# Substitutions in a minibinder against an NTP transferase domain-containing protein

The target was an NTP transferase domain-containing protein from a Verrucomicrobiae bacterium.

Target sequence: MSQITKAVILAAGRGTRMRELTEELPKPMIPVRGRPILEHIVTGLAANGVSRFLIIVGYRKDVVIDYFGDGSRFGVAVDYVEQVKQDGTGRVVELGREFTGADPFVLSYGDILVTPQSYAPLVDFTGVDAKIAVKRDEDVRKGGAVFLDAENWVTDIIEKGGPDAPTSPYYNAGIYSFSPEIYDFTARIELSPRGEYELTDAICDLVRSGRRMRAVELGDDWADVRDPEVLAELNQEA

Starting binder: MKRYKVIIFDLETKDETSQEVEIDDDGNVKIEYGDDSVEFNLKDKDDYGLVQLKPGFYVYYAFINGKLFMIFIKLLE

In silico complex, binder last:
């Protein structure tokens, strides 16, 4: 099976960089162009053959669950798991283990916007052990730097490197394709210096073990909805 | 008439203000902001700026004096 039909979406966090705005609703539920961010993700993936979703909820989960229900009005099936302990992205991904079973899946943060066409290469799991979406962004210090070989295979990922860290033109865009093999790595990661279990540490271990992770370069349609200025730009009307 | 809490969020400055309004069963809303007002209808399915997240909870994008605002509208019990 080379086409992904399951997705896991991380929608548990409050979105602390937009604290004032998120007191009323969780960040993934902020409307953009007439629909919540999370709806754009669900319908965009659904347009590419994803039929089953796990939404990992937490802060103001009532808003998320009331809106999506069982997913039937979007032509999909939606299940929910609550993140009770917020101890890092590596631990929150573990909550997807039972849902994914033996099947590959797309993993997406709940505040990332792309056009539906950008999901097409991410749901194709042919000839890879994993995929990561990347965006050219000259300021990788805002997030994660992804390092590639000449054939676009991932060689390393550095999250929030210091001033002496190597740089890359490729920014971690927050969308991944995994097999259930990722859970062998997320189960074994240790607490980072920040006191969290980091998904990027599991990815580094996967790559270091000889598994092949393919980069998928996104175009100008990618947005990380991280502050009110980005939100205003996305909703501008003439 | 039902009572709603309205929060007006300026996306540029990050300032917010709040007020309570009463909205009739027809859904007509008038919100005062400084010397201006914003009018819309909660039942207007064609207003692309209006999103209902759940019963009694709406988000409305409005321009006031050329600036984009995000307006939360929540039913008070």
């Amino acid at each position: 099976m080379s086409q992904i039909t399951k997705a896991v979406i991380l929608a548990a966090g409050r979105g602390t960089r937009m604290r004032e705005l998120t007191e009323e609703l969780p960040k993934p539920m902020i409307p953009v162009r007439g629909r919540p961010i999370l709806e754009h993700i669900v319908t965009g993936l659904a347009a590419n053959g994803v039929s089953r979703f796990l939404i990992i909820v937490g802060y103001r989960k009532d808003v998320v669950i009331d809106y999506f229900g069982d997913g039937s009005r979007f032509g999909v099936a939606v299940d929910y798991v609550e993140q009770v302990k917020q101890d890092g992205t590596g631990r929150v991904v573990e909550l997807g283990r039972e849902f994914t079973g033996a099947d590959p899946f797309v993993l997406s943060y709940g505040d990332i916007l792309v056009t539906p066409q950008s999901y097409a290469p991410l749901v194709d799991f042919t000839g890879v052990d994993a995929k990561i979406a990347v965006k050219r962004d000259e300021d990788v210090r805002k997030g994660g730097a992804v390092f590639l070989d000449a054939e676009n295979w991932v060689t390393d990922i550095i999250e929030k490197g210091g001033p002496d860290a190597p740089t890359s033109p490729y920014y971690n865009a927050g969308i991944y394709s995994f097999s259930p093999e990722i859970y062998d790595f997320t189960a074994r990661i240790e607490l980072s210096p920040r006191g969290e279990y980091e998904l990027t540490d599991a990815i580094c271990d996967l790559v270091r073990s000889g598994r092949r992770m393919r980069a998928v370069e996104l175009g100008d349609d990618w947005a990380d909805v991280r502050d009110p200025e980005v939100l205003a730009e996305l909703n501008q009307e003439a | 008439m039902k009572r709603y809490k309205v929060i007006i969020f300026d996306l540029e400055t990050k300032d917010e203000t709040s007020q309570e309004v009463e909205i009739d069963d027809d859904g007509n809303v008038k919100i005062e902001y400084g010397d201006d007002s914003v009018e819309f209808n909660l039942k207007d399915k064609d207003d692309y700026g209006l999103v209902q997240l759940k019963p009694g909870f709406y988000v409305y994008y409005a321009f006031i004096n050329g600036k984009l605002f995000m307006i939360f509208i929540k039913l008070l019990e």

All structures and binding outcomes described here were predicted by computation, and none was measured at the bench.

## Tyrosine in place of Lys74

Lys74, on the binder's seventh strand, formed a salt bridge with the target's Glu24 but lay near the like charge of its Arg60. With tyrosine there, the mutant ranked about level with the starting design, which remained the running best. Tyr74 packed against target Glu24 and hydrogen-bonded to it, apparently a fair exchange for the ion pair.

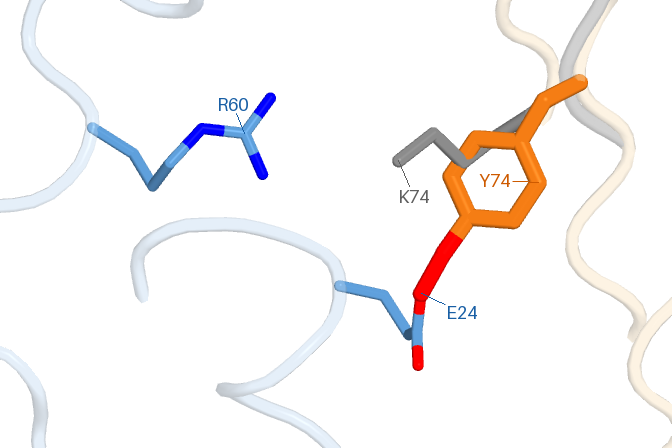
Tyrosine (orange) in place of Lys74 (gray), with the target's Glu24 and Arg60 in blue. Only one of the repeated predictions is pictured each time, with dashes for its possible hydrogen bonds; only those that persist from model to model count as bonds in the text.

## Tyrosine in place of Leu68

On the same strand, Leu68 rested against the target's helical Asn235. The tyrosine mutant ranked far lower. It could not be placed reliably on the target, so poor accommodation of the rigid ring was only a guess.

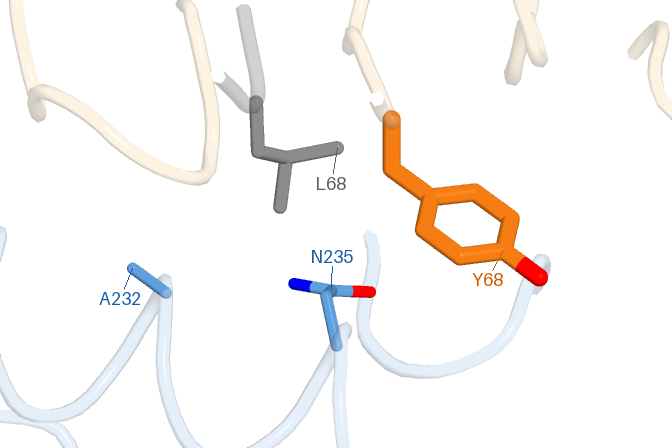
Tyrosine in place of Leu68, beside target Ala232 and Asn235.

## Tryptophan in place of Tyr61

Tyr61, on the binder's sixth strand, packed against target Pro31 and Asn235, hydrogen-bonding to the proline's backbone and to the asparagine. Tryptophan ranked lower than the running best. It kept the backbone bond and the packing on Asn235 but lost the other interactions, suggesting that the larger ring fitted less well between these residues.

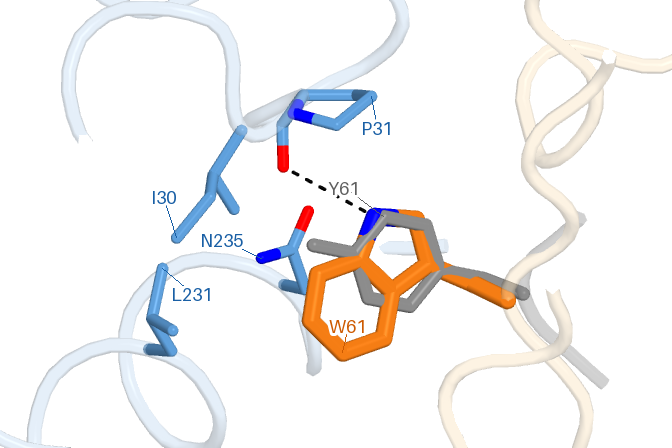
Tryptophan in place of Tyr61, among target Ile30, Pro31, Leu231 and Asn235.

## Aspartate, tyrosine, leucine and methionine in place of Glu16, Phe57, Tyr61 and Leu68

The binder's Glu16 only grazed target Glu20, while its Phe57 lay on target Glu24 and Leu25. Its Tyr61 and Leu68 both met target Asn235. Substituting all four left the rank essentially unchanged, and none was kept.

Asp16 made no lasting contact, and Tyr57 hydrogen-bonded to the backbone of target Glu24. Leu61 touched target Asn235 without the tyrosine's hydrogen bonds, while Met68 spread over target Ala232, Asn235 and Gln236. Gains and losses may have cancelled.

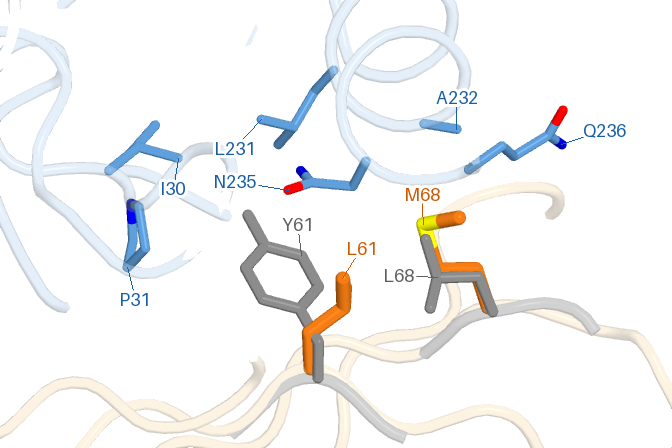
Leucine and methionine in place of Tyr61 and Leu68, with target Ile30, Pro31, Leu231, Ala232, Asn235 and Gln236.

## Tryptophan in place of Gln52

Gln52, on the binder's fifth strand, scarcely reached target Tyr67. Tryptophan ranked about the same, so the starting design stayed. Despite its size, the indole also just brushed that tyrosine, probably because this position lay at the margin of the interface.

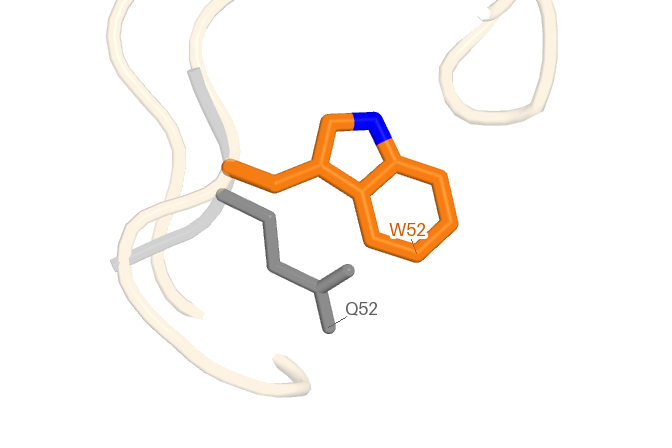
Tryptophan in place of Gln52, with no target residue near enough to draw.

## Alanine, methionine, isoleucine and threonine in place of Leu11, Leu53, Val59 and Lys74

The binder's Leu11 touched target Leu231 and Ala232, and its Leu53 sat against target Leu25, Val63 and Tyr67. Its Val59 covered target Pro31, and its Lys74 paired with target Glu24. Together, the substitutions ranked far lower and gave no dependable model of the complex. Disturbing several contacts at once was a plausible cause, but no single substitution could be blamed.

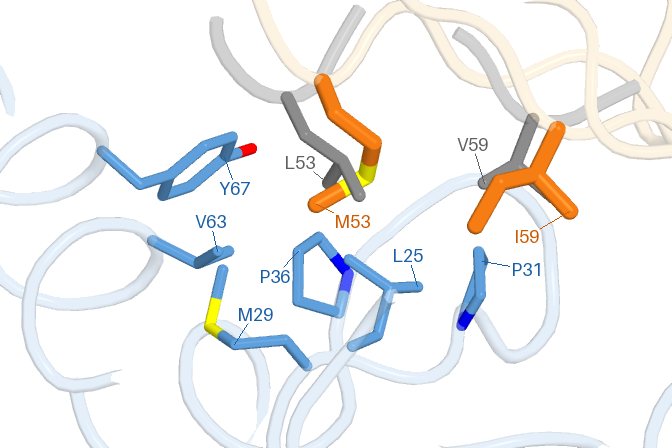
Methionine and isoleucine in place of Leu53 and Val59, with target Leu25, Met29, Pro31, Pro36, Val63 and Tyr67.

## Asparagine in place of Leu53

This mutant changed only Leu53, over the target's Leu25, Val63 and Tyr67. It ranked far below the running best, and its placement was uncertain. Asparagine is close to leucine in size, so the likely penalty was setting a polar amide against a hydrophobic patch.

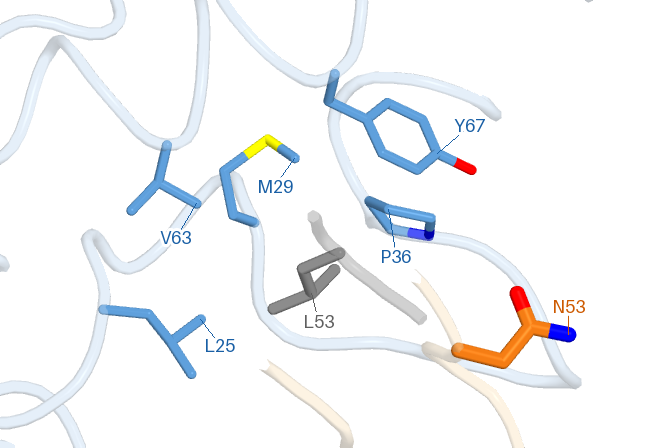
Asparagine in place of Leu53, overlaid on the earlier design's pose, with target Leu25, Met29, Pro36, Val63 and Tyr67.

## Alanine in place of Val51

Val51, on the binder's fifth strand, met Pro31 and Gly34 in a target loop. Alanine ranked higher, and this mutant became the running best.

The lone methyl group kept both contacts. Elsewhere, binder Lys5 gained salt bridges to target Glu20 and Glu24, binder Ile7 moved from Glu24 to Glu20, and binder Phe9 left target Glu20 and Leu21. A smaller side chain may have let the sheet settle more comfortably against the loop.

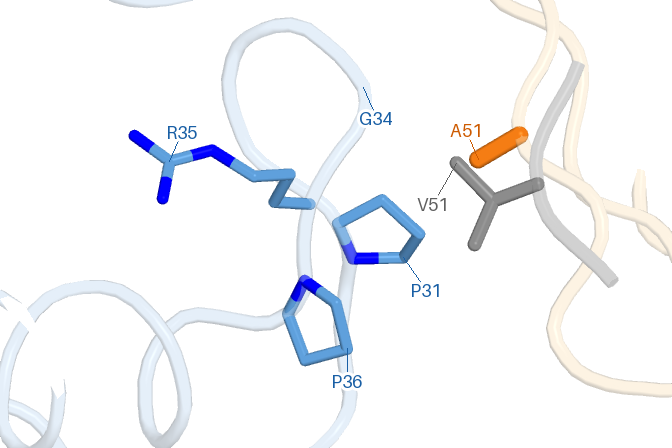
Alanine in place of Val51, against target Pro31, Gly34, Arg35 and Pro36.

## Lysine in place of Ala51

The new alanine, touching target Pro31 and Gly34, was next exchanged for lysine. The mutant ranked lower, and alanine stayed. Lys51 held on to Pro31 but not Gly34, while the binder's Leu53 and Leu68 lost target Pro36 and Asn235, respectively. A long, charged side chain seemed ill suited to such a close approach.

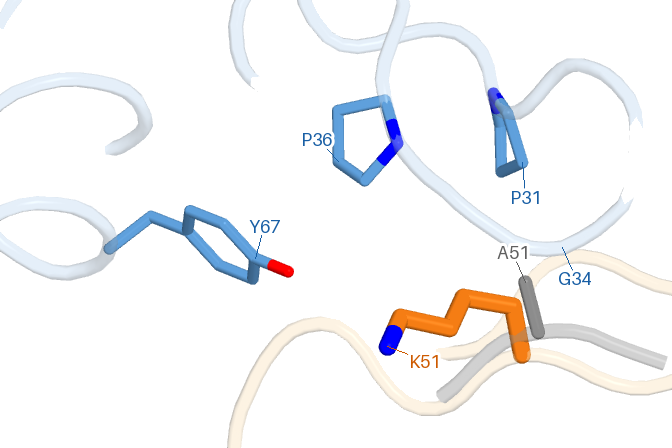
Lysine in place of Ala51, with target Pro31, Gly34, Pro36 and Tyr67.

## Aspartate in place of Glu12

Glu12, in a binder loop, made only glancing contact with target Glu229. Shortening it to aspartate gave a mutant that ranked lower. Asp12 had no persistent partner, and the binder's Lys5 salt bridges disappeared, but the local contacts did not explain the drop.

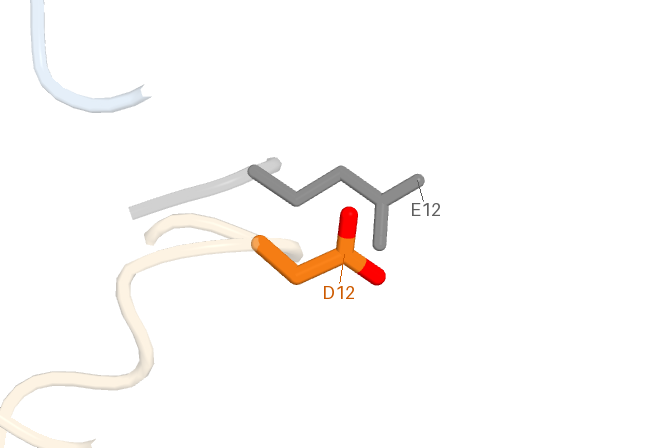
Aspartate in place of Glu12, with no target residue close enough to show.

## Arginine in place of Tyr61

The binder's Tyr61 still bridged target Pro31 and Asn235 through packing and hydrogen bonds. With arginine there, the design ranked far lower. Arg61 packed against target Asn235 and Glu237 and bonded to their backbones, abandoning Pro31. Leucine had also lost that proline without a drop, though amid other substitutions, so the added charge may have contributed.

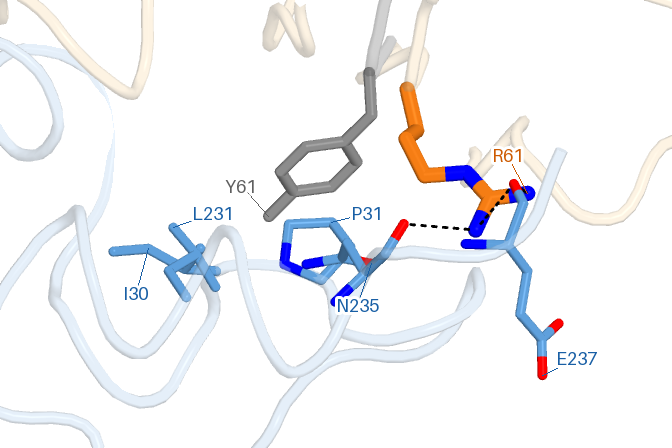
Arginine in place of Tyr61, with target Ile30, Pro31, Leu231, Asn235 and Glu237.

## Tyrosine in place of Leu68, alongside Ala51

In the running best, Leu68 contacted target Ala232 and Asn235. Tyrosine ranked lower in this background too. Its ring touched target Ala232 and Gln236 but missed Asn235, suggesting that a flat aromatic group followed this helix poorly.

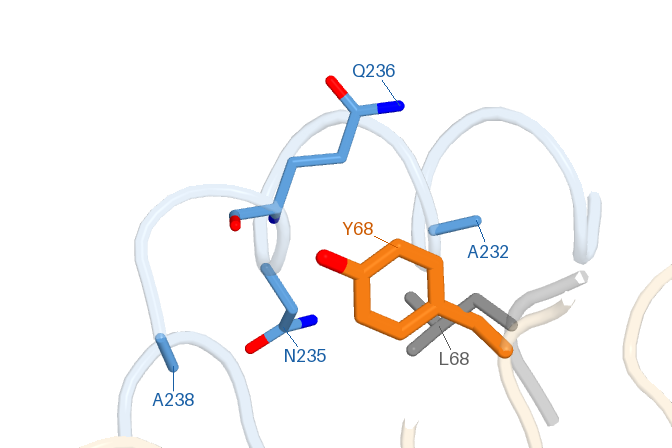
Tyrosine in place of Leu68, near target Ala232, Asn235, Gln236 and Ala238.

## Valine in place of Leu53

The binder's Leu53 now leaned on target Pro36. Substituting valine lowered the rank. Val53 touched target Leu25 instead, so hydrophobicity alone seemed insufficient, and leucine's reach or shape probably mattered too.

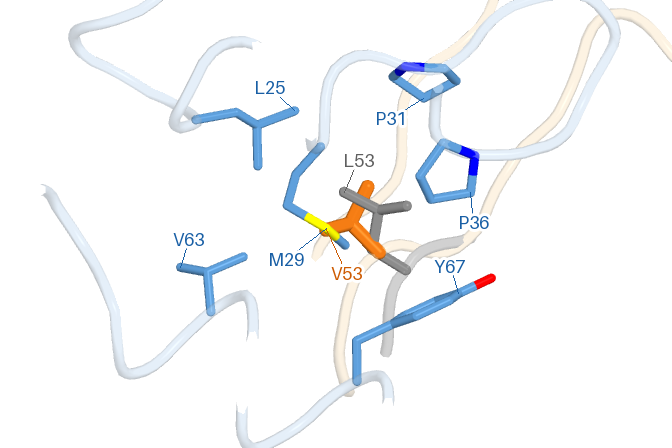
Valine in place of Leu53, among target Leu25, Met29, Pro31, Pro36, Val63 and Tyr67.

## Methionine in place of Leu68

Methionine was now tried alone at Leu68, which lay against target Ala232 and Asn235. This mutant ranked higher and became the running best, carrying Ala51 with it. Met68 had the same partners, so the contacts offered no clear explanation. Its flexible, unbranched chain may simply have fitted the helix more closely.

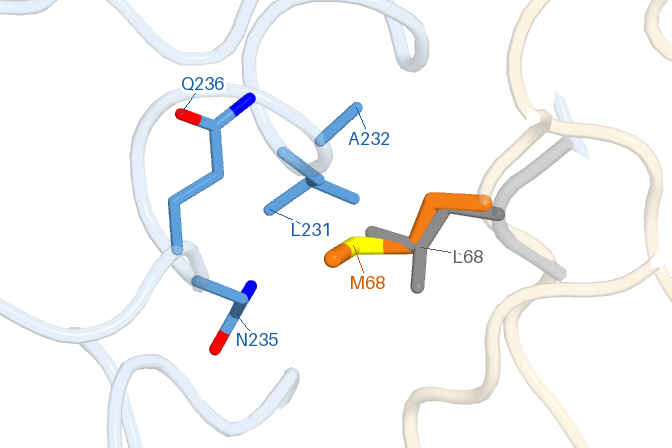
Methionine in place of Leu68, along target Leu231, Ala232, Asn235 and Gln236.

## Lysine, proline, leucine and asparagine in place of Ile7, Tyr48, Gly49 and Glu77

The binder's Ile7 touched target Glu20, and its loop residue Tyr48 shared a backbone hydrogen bond with target Gly34. Its Gly49 and Glu77 had no stable partners. The combined mutant ranked higher, and all four substitutions were kept.

Lys7 packed against target Glu24 and formed a salt bridge with it. Pro48 preserved the backbone bond and joined Leu49 on target Ala238, while Asn77 made no steady contact. Charge pairing, added packing or a stiffer loop could each have helped, but none was tested separately.

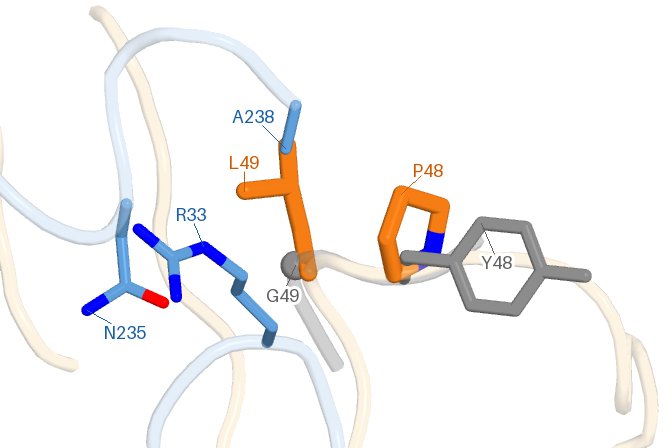
Proline and leucine in place of Tyr48 and Gly49, with target Arg33, Asn235 and Ala238.

## The final design and what the target favored

The best design overall carried Lys7, Pro48, Leu49, Ala51, Met68 and Asn77. It ranked far higher than the start, and its interface was predicted with confidence.

Final binder: MKRYKVKIFDLETKDETSQEVEIDDDGNVKIEYGDDSVEFNLKDKDDPLLAQLKPGFYVYYAFINGKMFMIFIKLLN

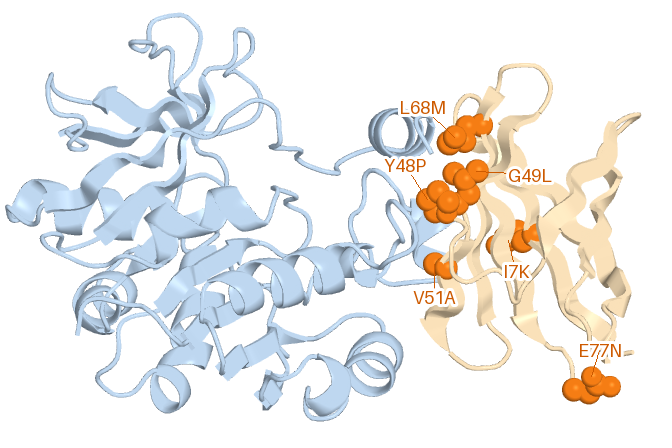
The final complex, with the target pale blue, the binder pale orange and side chains that differ from the start as orange spheres.

The predictions favored a largely hydrophobic sheet, with binder Phe9, Phe57, Met70 and Phe72 covering the target's Leu21 and Leu25 region, and binder Val59 on target Pro31. Single substitutions pointed to a small residue at binder position 51, leucine at 53, tyrosine at 61 spanning target Pro31 and Asn235, and flexible methionine at 68 along the target's Ala232 to Gln236 helix.

Lysines at binder positions 7 and 74 complemented target Glu24, although tyrosine served about equally at 74. Lys7 and the nonpolar Pro48 and Leu49 were supported only as part of a group. The predictions argued against lysine at 51, polar or shorter side chains at 53, tryptophan or arginine at 61, tyrosine at 68 and, for unclear reasons, aspartate at 12.